Researcher: The target is ribonuclease H, with this sequence: MTWHKGKNKKHWHKKRKPSPKPEYPPPKPGEVWYNVHTDGSSLGNPGPGGYGCVVRLGDTKLTLSKGYHLTTNNRMEIMAVIATLEEFGPNKRFNIFLDSQYTMDGATGWIFGWKKRNWMTGQGEPVKNKDLWEQLYDLLKENEVRWHKVPAHSGVPDNEEADQLAKAAAGSATDTDYGYLK

The starting minibinder has this sequence: DRVLKRVRLRPGEDDEEFTVKARKDDDDLEIRIESEGGSDKRIFYLPVHVENADDWKDAEAAISRDDAGNLLVSVQPDDDDAKDDQVIEIVLL

Predicted complex (target, then binder):
């Protein structure tokens, strides 16, 4: 039997498993929760980028946005969450809605292992975007956060607005992502 | 009518300025507060119920800070005939 061979015609590339989707109990009576939609965008990757946030508490709405001359889409996705937590924290409760699988998997799973390994990968390299993940880790300790994945382009109005804010900010970039340039 | 809103704001940077506008949005008055000069662009949308939103279409707004550093926004109709002494006051905490 000599037909088979070449099994090694494709060396497998092990994909990261998505983190299990979190399940949350209903909010307790009297709990106050911010509802937040975040998005990041870039014109090229790397390239000019921006983030956008739509934050709601009761009948009050706030938007945040900021543009950067040279960055990545993933960095903008993380920065959107950081910006929200910095604006309203500490000691607050957030429902964060986002469409970034990278940010979801990092924030709900990978970040705990990275902290334990002093922000090093299994190959001994610093975790990509370590500067932002360290900031996020500290902010998550100070707040209660629930994570909700929203399908991209699903027609959710606040998700669409966050996307539009991010794109507009990328088109009008005003700041430098020093963590990217390092 | 006098309306107080309490919204927590992270203190702005030294050179951050705020502009405020009021406009009619159906049966409500929408107060829009924009930051300028700060590191982030921040825009706040505060709906305020009023009995007659048309009385406020040319509303004027003023911004100040109280002794605790809270941003105070007052909004009044440009036309005193709408309702004498009517002012909307918003405290941003």
């Amino acid at each position: 039997m000599t037909w088979h061979k070449g099994k090694n015609k494709k060396h497998w590339h092990k994909k990261r498993k998505p983190s299990p989707k979190p399940e949350y109990p209903p909010p307790k009576p009297g709990e106050v929760w911010y509802n937040v939609h975040t998005d990041g965008s870039s014109l090229g990757n790397p390239g000019p980028g921006g983030y956008g946030c739509v934050v709601r508490l009761g009948d009050t709405k706030l938007t945040l946005s900021k543009g950067y001359h040279l960055t990545t889409n993933n960095r903008m996705e993380i920065m959107a969450v950081i910006a929200t937590l910095e604006e309203f924290g500490p000691n607050k409760r957030f429902n964060i809605f986002l469409d970034s699988q990278y940010t979801m998997d990092g924030a709900t799973g990978w970040i705990f292992g990275w902290k334990k390994r002093n922000w090093m990968t299994g190959q001994g390299e610093p975790v990509k975007n370590k500067d932002l993940w360290e900031q996020l880790y500290d902010l998550l300790k100070e707040n209660e956060v629930r994570w909700h994945k929203v399908p991209a382009h699903s027609g959710v109005p606040d998700n669409e607005e966050a996307d539009q804010l991010a794109k507009a900010a990328a088109g009008s970039a005003t700041d430098t992502d020093y963590g990217y340039l390092k | 009518d006098r309306v107080l809103k309490r919204v927590r704001l992270r203190p702005g940077e030294d050179d951050e300025e705020f502009t405020v506008k009021a406009r009619k949005d159906d049966d409500d008055l929408e107060i829009r507060i924009e930051s300028e000069g700060g590191s982030d662009k921040r825009i706040f949308y505060l709906p305020v119920h009023v009995e007659n939103a048309d009385d406020w279409k040319d509303a004027e707004a003023a911004i100040s800070r109280d002794d605790a550093g809270n941003l105070l926004v007052s909004v009044q109709p440009d036309d005193d005939d709408a309702k004498d002494d009517q002012v909307i006051e918003i405290v941003l905490l």

Modeller: All structures and changes in binding discussed here are computational predictions, not experimental observations.

Researcher: What does p.Asp40Met do in the binder's fourth strand?

Modeller: It is predicted to strengthen binding greatly. The starting design has no reliable placement on the target, whereas Met40 settles against the target's Tyr51, Leu64, Lys66 and Glu87. A flexible, nonpolar side chain probably suits this partly greasy patch better than an aspartate, which would bring negative charge near Glu87. This becomes the best design so far.

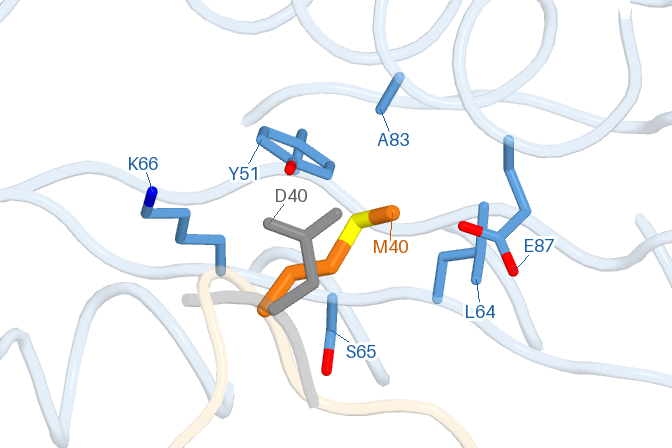
The p.Asp40Met replacement, with the old side chain gray, the new one orange, and target residues including Tyr51, Leu64, Lys66 and Glu87 blue. These views use one predicted model apiece and draw its polar contacts as dashes; the text counts only contacts that most of the models share.

Researcher: And p.Leu46Asn, further along that strand?

Modeller: Predicted affinity decreases sharply, so Leu46 stays. The leucine rests against the target's Thr60, and with asparagine the binder has no dependable pose. A polar amide is probably a poor substitute for that hydrophobic contact.

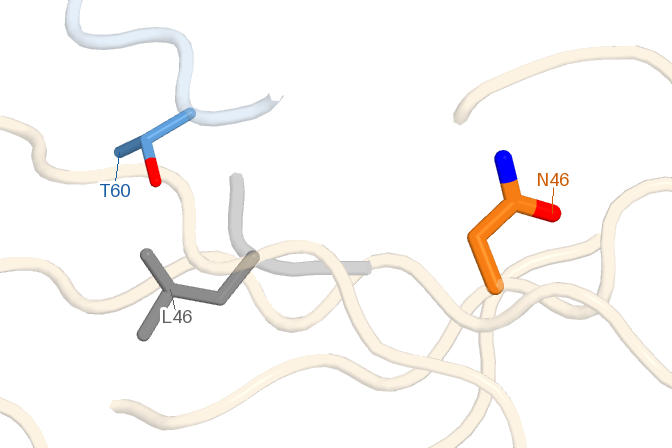
The p.Leu46Asn replacement, overlaid on the earlier pose beside target Thr60.

Researcher: What about its neighbour, with p.Pro47Tyr?

Modeller: That design is predicted to bind worse. Pro47 lies against the target's Asp59, while Tyr47 makes a backbone hydrogen bond to it, and the binder's Leu46 shifts from target Thr60 to Asp59. The new bond may not repay the disturbed packing, and proline is retained.

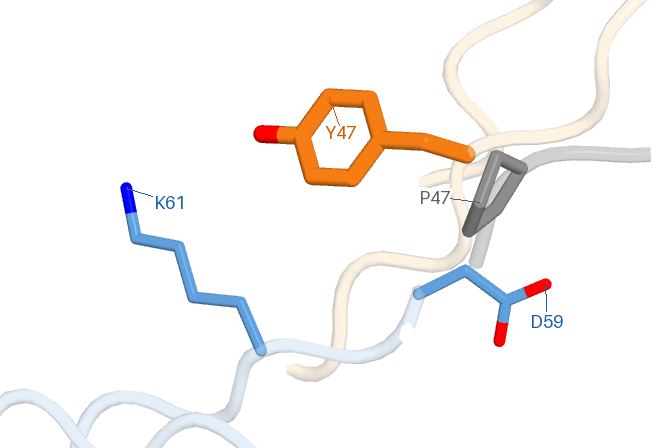
The p.Pro47Tyr replacement with target Asp59 and Lys61.

Researcher: How do p.Met40Tyr, p.Lys41Thr and p.Phe44Glu fare together?

Modeller: They score far below the best design so far and are dropped. Beforehand, Met40 covers the patch around target Tyr51, Lys41 pairs its backbone with target Ser65, and Phe44 touches target Leu62. Afterwards, no convincing complex forms in the prediction. Putting a charge against Leu62 is a plausible cost, but the three effects cannot be separated.

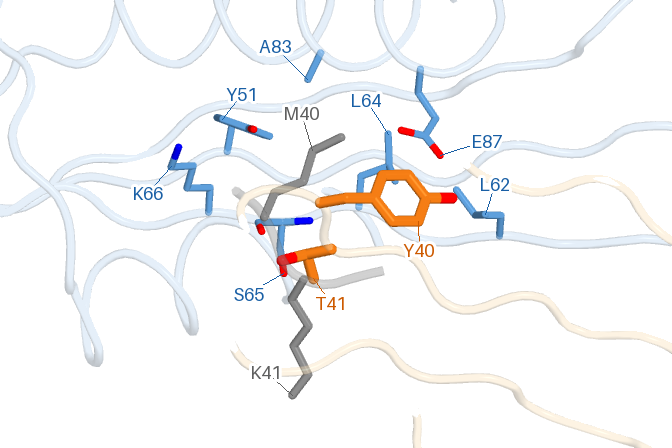
The p.Met40Tyr and p.Lys41Thr replacements, overlaid on the earlier pose near target Tyr51, Leu64, Ser65 and Lys66.

Researcher: What happens with p.Ser39Gln, in the loop before that strand?

Modeller: Predicted affinity is essentially unchanged. Either residue hydrogen-bonds to the target's Lys66 through its backbone, which may be why the side chain matters little. Ser39 stays.

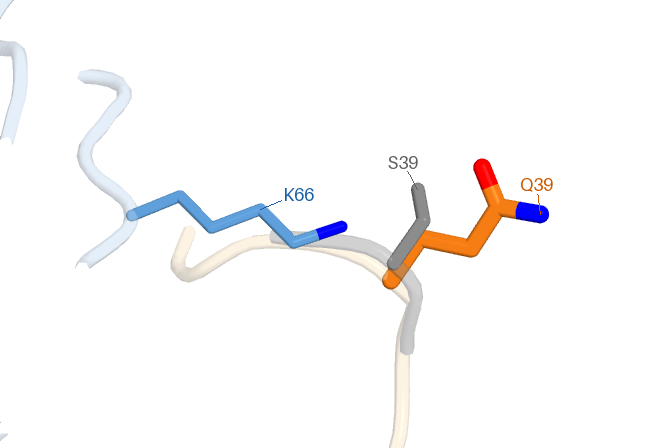
The p.Ser39Gln replacement beside target Lys66.

Researcher: And p.Phe44Leu, in the middle of the strand?

Modeller: This is predicted to strengthen binding. Both side chains lean on the target's Leu62, so the contact partner alone does not explain the gain. A smaller aliphatic group may fit there more comfortably than a rigid ring. Leu44 joins Met40 in the best design so far.

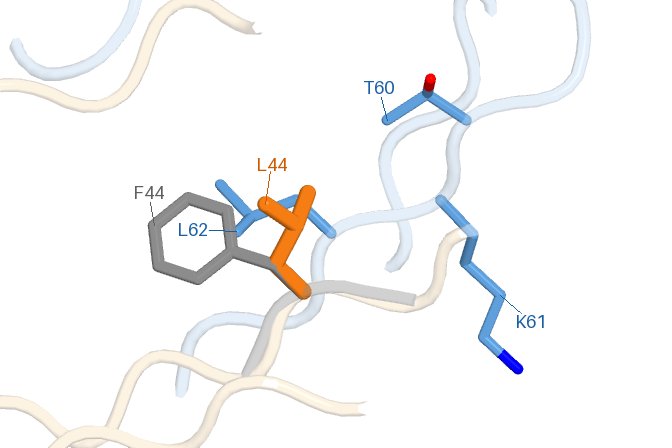
The p.Phe44Leu replacement with target Thr60, Lys61 and Leu62.

Researcher: What does p.Ile43Ser do next door?

Modeller: It scores about level with the best design so far. Serine keeps the backbone hydrogen bond to the target's Thr63, although the binder's Leu9 loses touch with target Leu62. Position 43 seems to contribute mainly through its backbone. Isoleucine is retained.

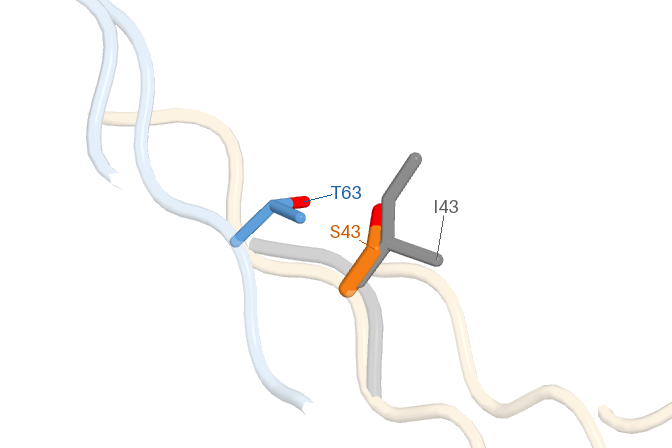
The p.Ile43Ser replacement opposite target Thr63.

Researcher: How about p.Lys5Ala in the first strand, with p.Arg42Glu and p.Ile43Thr in the fourth?

Modeller: The combination is predicted to bind far worse, with no trustworthy pose, and is set aside. In the best design so far, Lys5 has no persistent target contact and Ile43 bonds through its backbone. Arg42, however, lies across target Leu64 and forms a salt bridge with target Glu87. Reversing that charge is the likeliest cause, though no design isolates it.

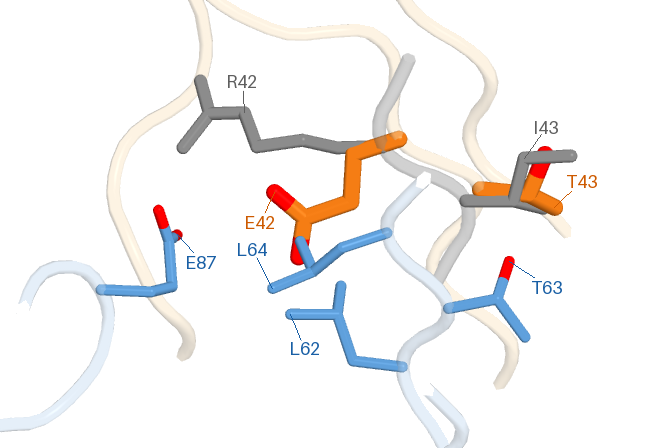
The p.Arg42Glu and p.Ile43Thr replacements, overlaid on the earlier pose near target Thr63, Leu64 and Glu87.

Researcher: What comes of combining p.Arg10Lys, p.Ile43Ala and p.Pro47Gln?

Modeller: Predicted affinity decreases steeply, and none is carried forward. Before the change, the binder's loop residue Arg10 hydrogen-bonds to the backbone of target Glu86 and rests on Glu87, while Ile43 pairs with target Thr63 and Pro47 meets target Asp59. The new design cannot be placed reliably, and this result alone does not say which replacement is responsible.

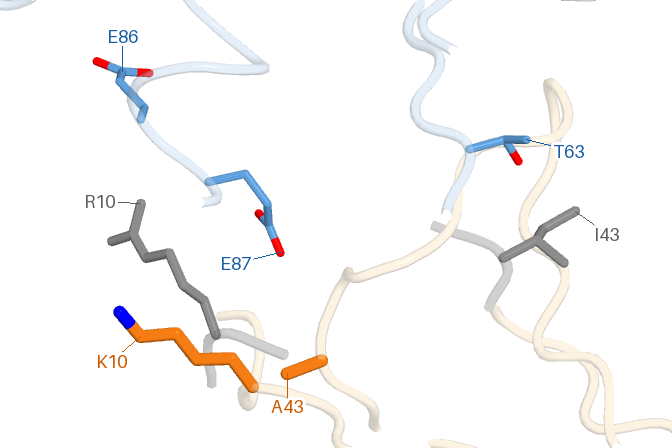
The p.Arg10Lys and p.Ile43Ala replacements, overlaid on the earlier pose with target Thr63, Glu86 and Glu87.

Researcher: And p.Arg10Lys by itself?

Modeller: It is predicted to bind about equally well. Lysine preserves the contacts with target Glu86 and Glu87 and adds a hydrogen bond to the backbone of target Gly89. Either long, positive side chain appears to serve, and Arg10 stays.

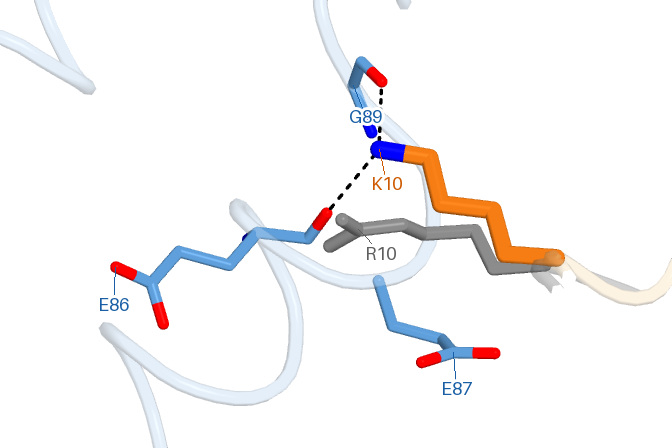
The p.Arg10Lys replacement with target Glu86, Glu87 and Gly89.

Researcher: What about p.Ile43Ala alone?

Modeller: Predicted affinity hardly moves, and Ile43 remains. Like serine, alanine keeps the backbone bond to target Thr63 while the binder's Leu9 leaves target Leu62. Since p.Arg10Lys is also tolerated, suspicion for the triple replacement falls on p.Pro47Gln, although a joint effect is possible. Proline's rigidity may help shape that end of the strand, which would fit the tyrosine result too.

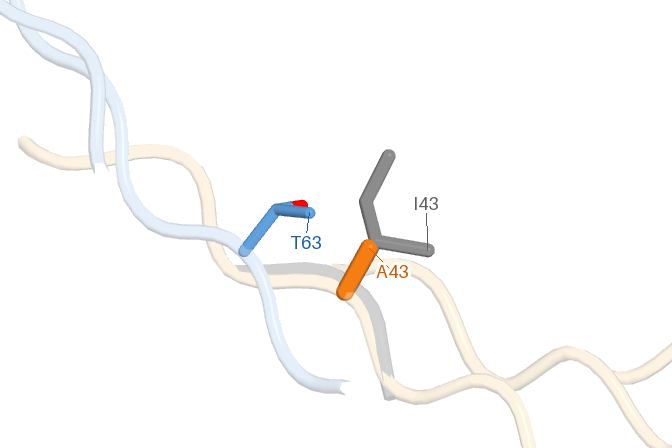
The p.Ile43Ala replacement opposite target Thr63.

Researcher: How does p.Tyr45Arg fare in the same strand?

Modeller: It is predicted to weaken binding severely, so it is not kept. The backbone bond to the target's Lys61 survives, but where tyrosine lies against that lysine, arginine brings a second positive charge close to it. Repulsion is the likely penalty. The binder's Met40 also loses contact with target Tyr51.

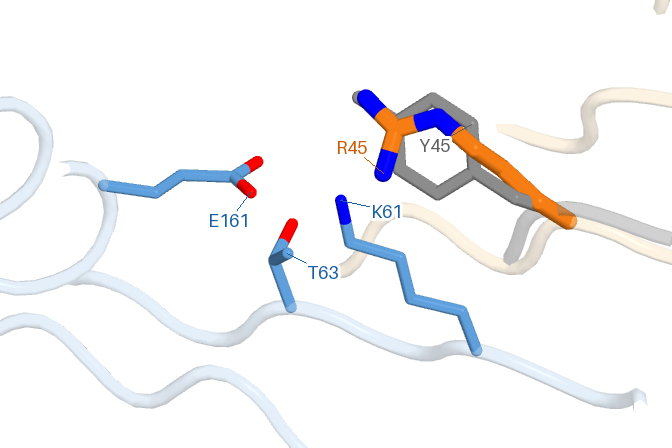
The p.Tyr45Arg replacement with target Lys61, Thr63 and Glu161.

Researcher: And p.Lys41Met?

Modeller: That design scores below the best design so far, so Lys41 stays. Both residues make the same backbone hydrogen bond with the target's Ser65, and the contacts leave the decrease unexplained.

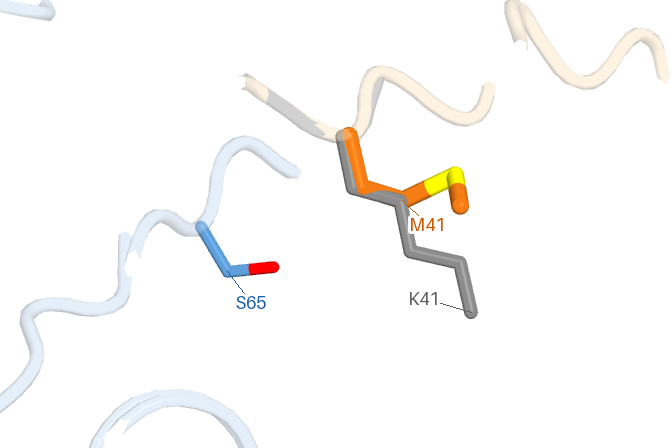
The p.Lys41Met replacement opposite target Ser65.

Researcher: What about p.Gly37Arg in the third strand, together with p.Leu44Val and p.Tyr45Gln?

Modeller: Predicted affinity increases, and all three enter the best design so far. Gly37 has no lasting target contact, whereas Arg37 forms a salt bridge with target Glu87, and the backbone of neighbouring Gly38 gains a hydrogen bond to target Lys66. Val44 still meets target Leu62, though the binder's Leu9 no longer does. Gln45 gives up tyrosine's packing against target Lys61 but keeps the backbone bond without adding positive charge. The salt bridge may well help, but no single replacement can take the credit.

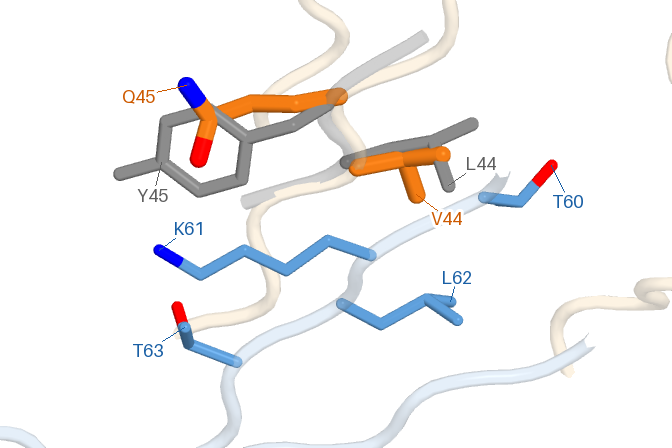
The p.Tyr45Gln and p.Leu44Val replacements with target Thr60, Lys61, Leu62 and Thr63.

Researcher: From there, what does p.Val44Asp do?

Modeller: The design is predicted to bind much worse, and Val44 stays. Aspartate still touches the target's Leu62, but holding a charge against a hydrophobic side chain probably costs favorable contact with water. Elsewhere, the binder's Arg10 and Gly38 lose backbone hydrogen bonds to target Glu87 and Lys66, respectively, and Met40 leaves target Tyr51. The binder's Ser39 gains packing and a hydrogen bond with target Asp175, apparently too little to compensate.

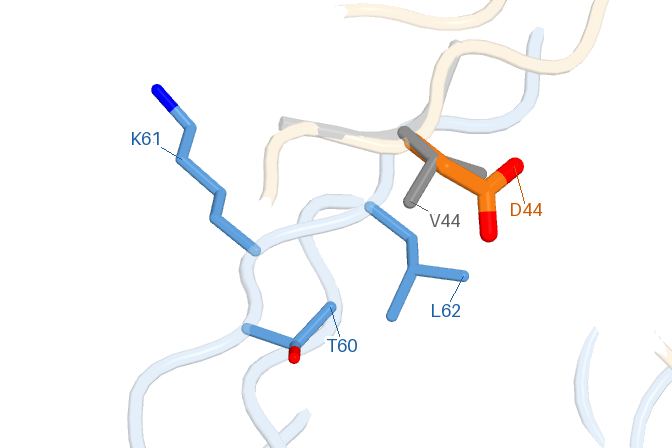
The p.Val44Asp replacement with target Thr60, Lys61 and Leu62.

Researcher: How do p.Met40Ser, p.Arg42Tyr and p.Val44Tyr do together?

Modeller: They score far below the best design so far, with no credible placement, and are dropped. Serine is probably too short to replace Met40 against target Tyr51, Leu64 and Lys66. Tyr42 cannot reproduce arginine's salt bridge to target Glu87, and Tyr44 brings back a bulky ring where valine meets target Leu62. Any of these could contribute.

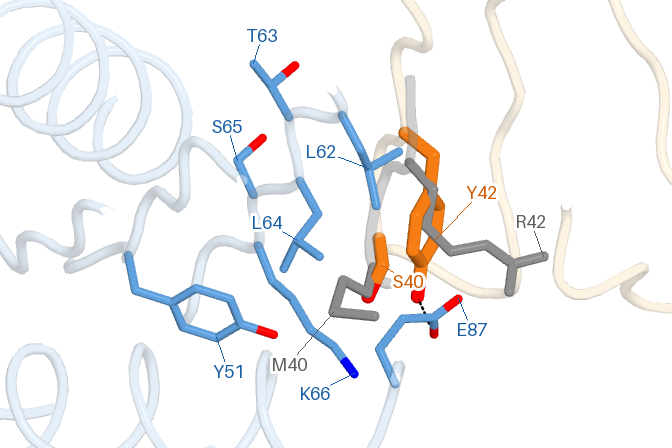
The p.Arg42Tyr and p.Met40Ser replacements, overlaid on the earlier pose near target Tyr51, Leu64, Lys66 and Glu87.

Researcher: Which design ranks highest overall?

Modeller: The one carrying p.Gly37Arg, p.Asp40Met, p.Phe44Val and p.Tyr45Gln relative to the start. It is predicted to bind far better than the starting design, with a confidently modelled interface. Its sequence is: DRVLKRVRLRPGEDDEEFTVKARKDDDDLEIRIESERGSMKRIVQLPVHVENADDWKDAEAAISRDDAGNLLVSVQPDDDDAKDDQVIEIVLL

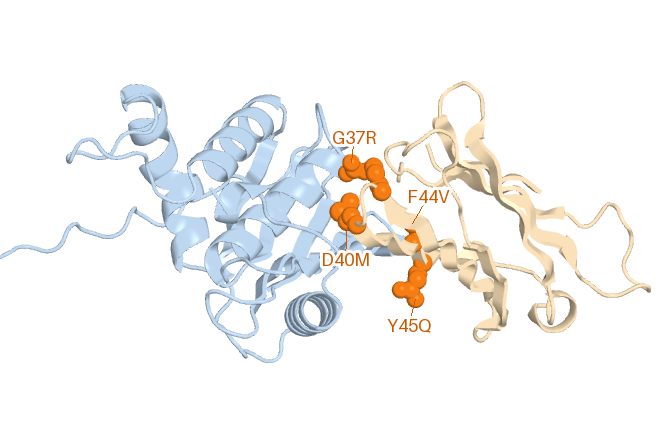
The whole final complex, with the target pale blue, the binder pale orange, and side chains that differ from the start as orange spheres.

Researcher: What does this target want from a binder?

Modeller: The predictions favor a strand that pairs with the target's own, using the backbones of binder residues 41, 43 and 45 to bond with target Ser65, Thr63 and Lys61. Along it they favor nonpolar side chains: methionine at 40 against target Tyr51, Leu64 and Lys66, leucine or valine at 44 against target Leu62, and Leu46 and Pro47 against target Thr60 and Asp59. Around target Glu87 they favor positive charge, supplied by the binder's Arg37, Arg42 and either arginine or lysine at 10, although the contributions of 37 and 42 are never isolated.

Binder positions 39 and 43 tolerate the single replacements tried, but a backbone contact does not guarantee such freedom, since lysine scores above methionine at 41. The predictions argue against aspartate at 40 or 44, asparagine at 46, replacing Pro47, and a positive charge at 45 beside the target's Lys61.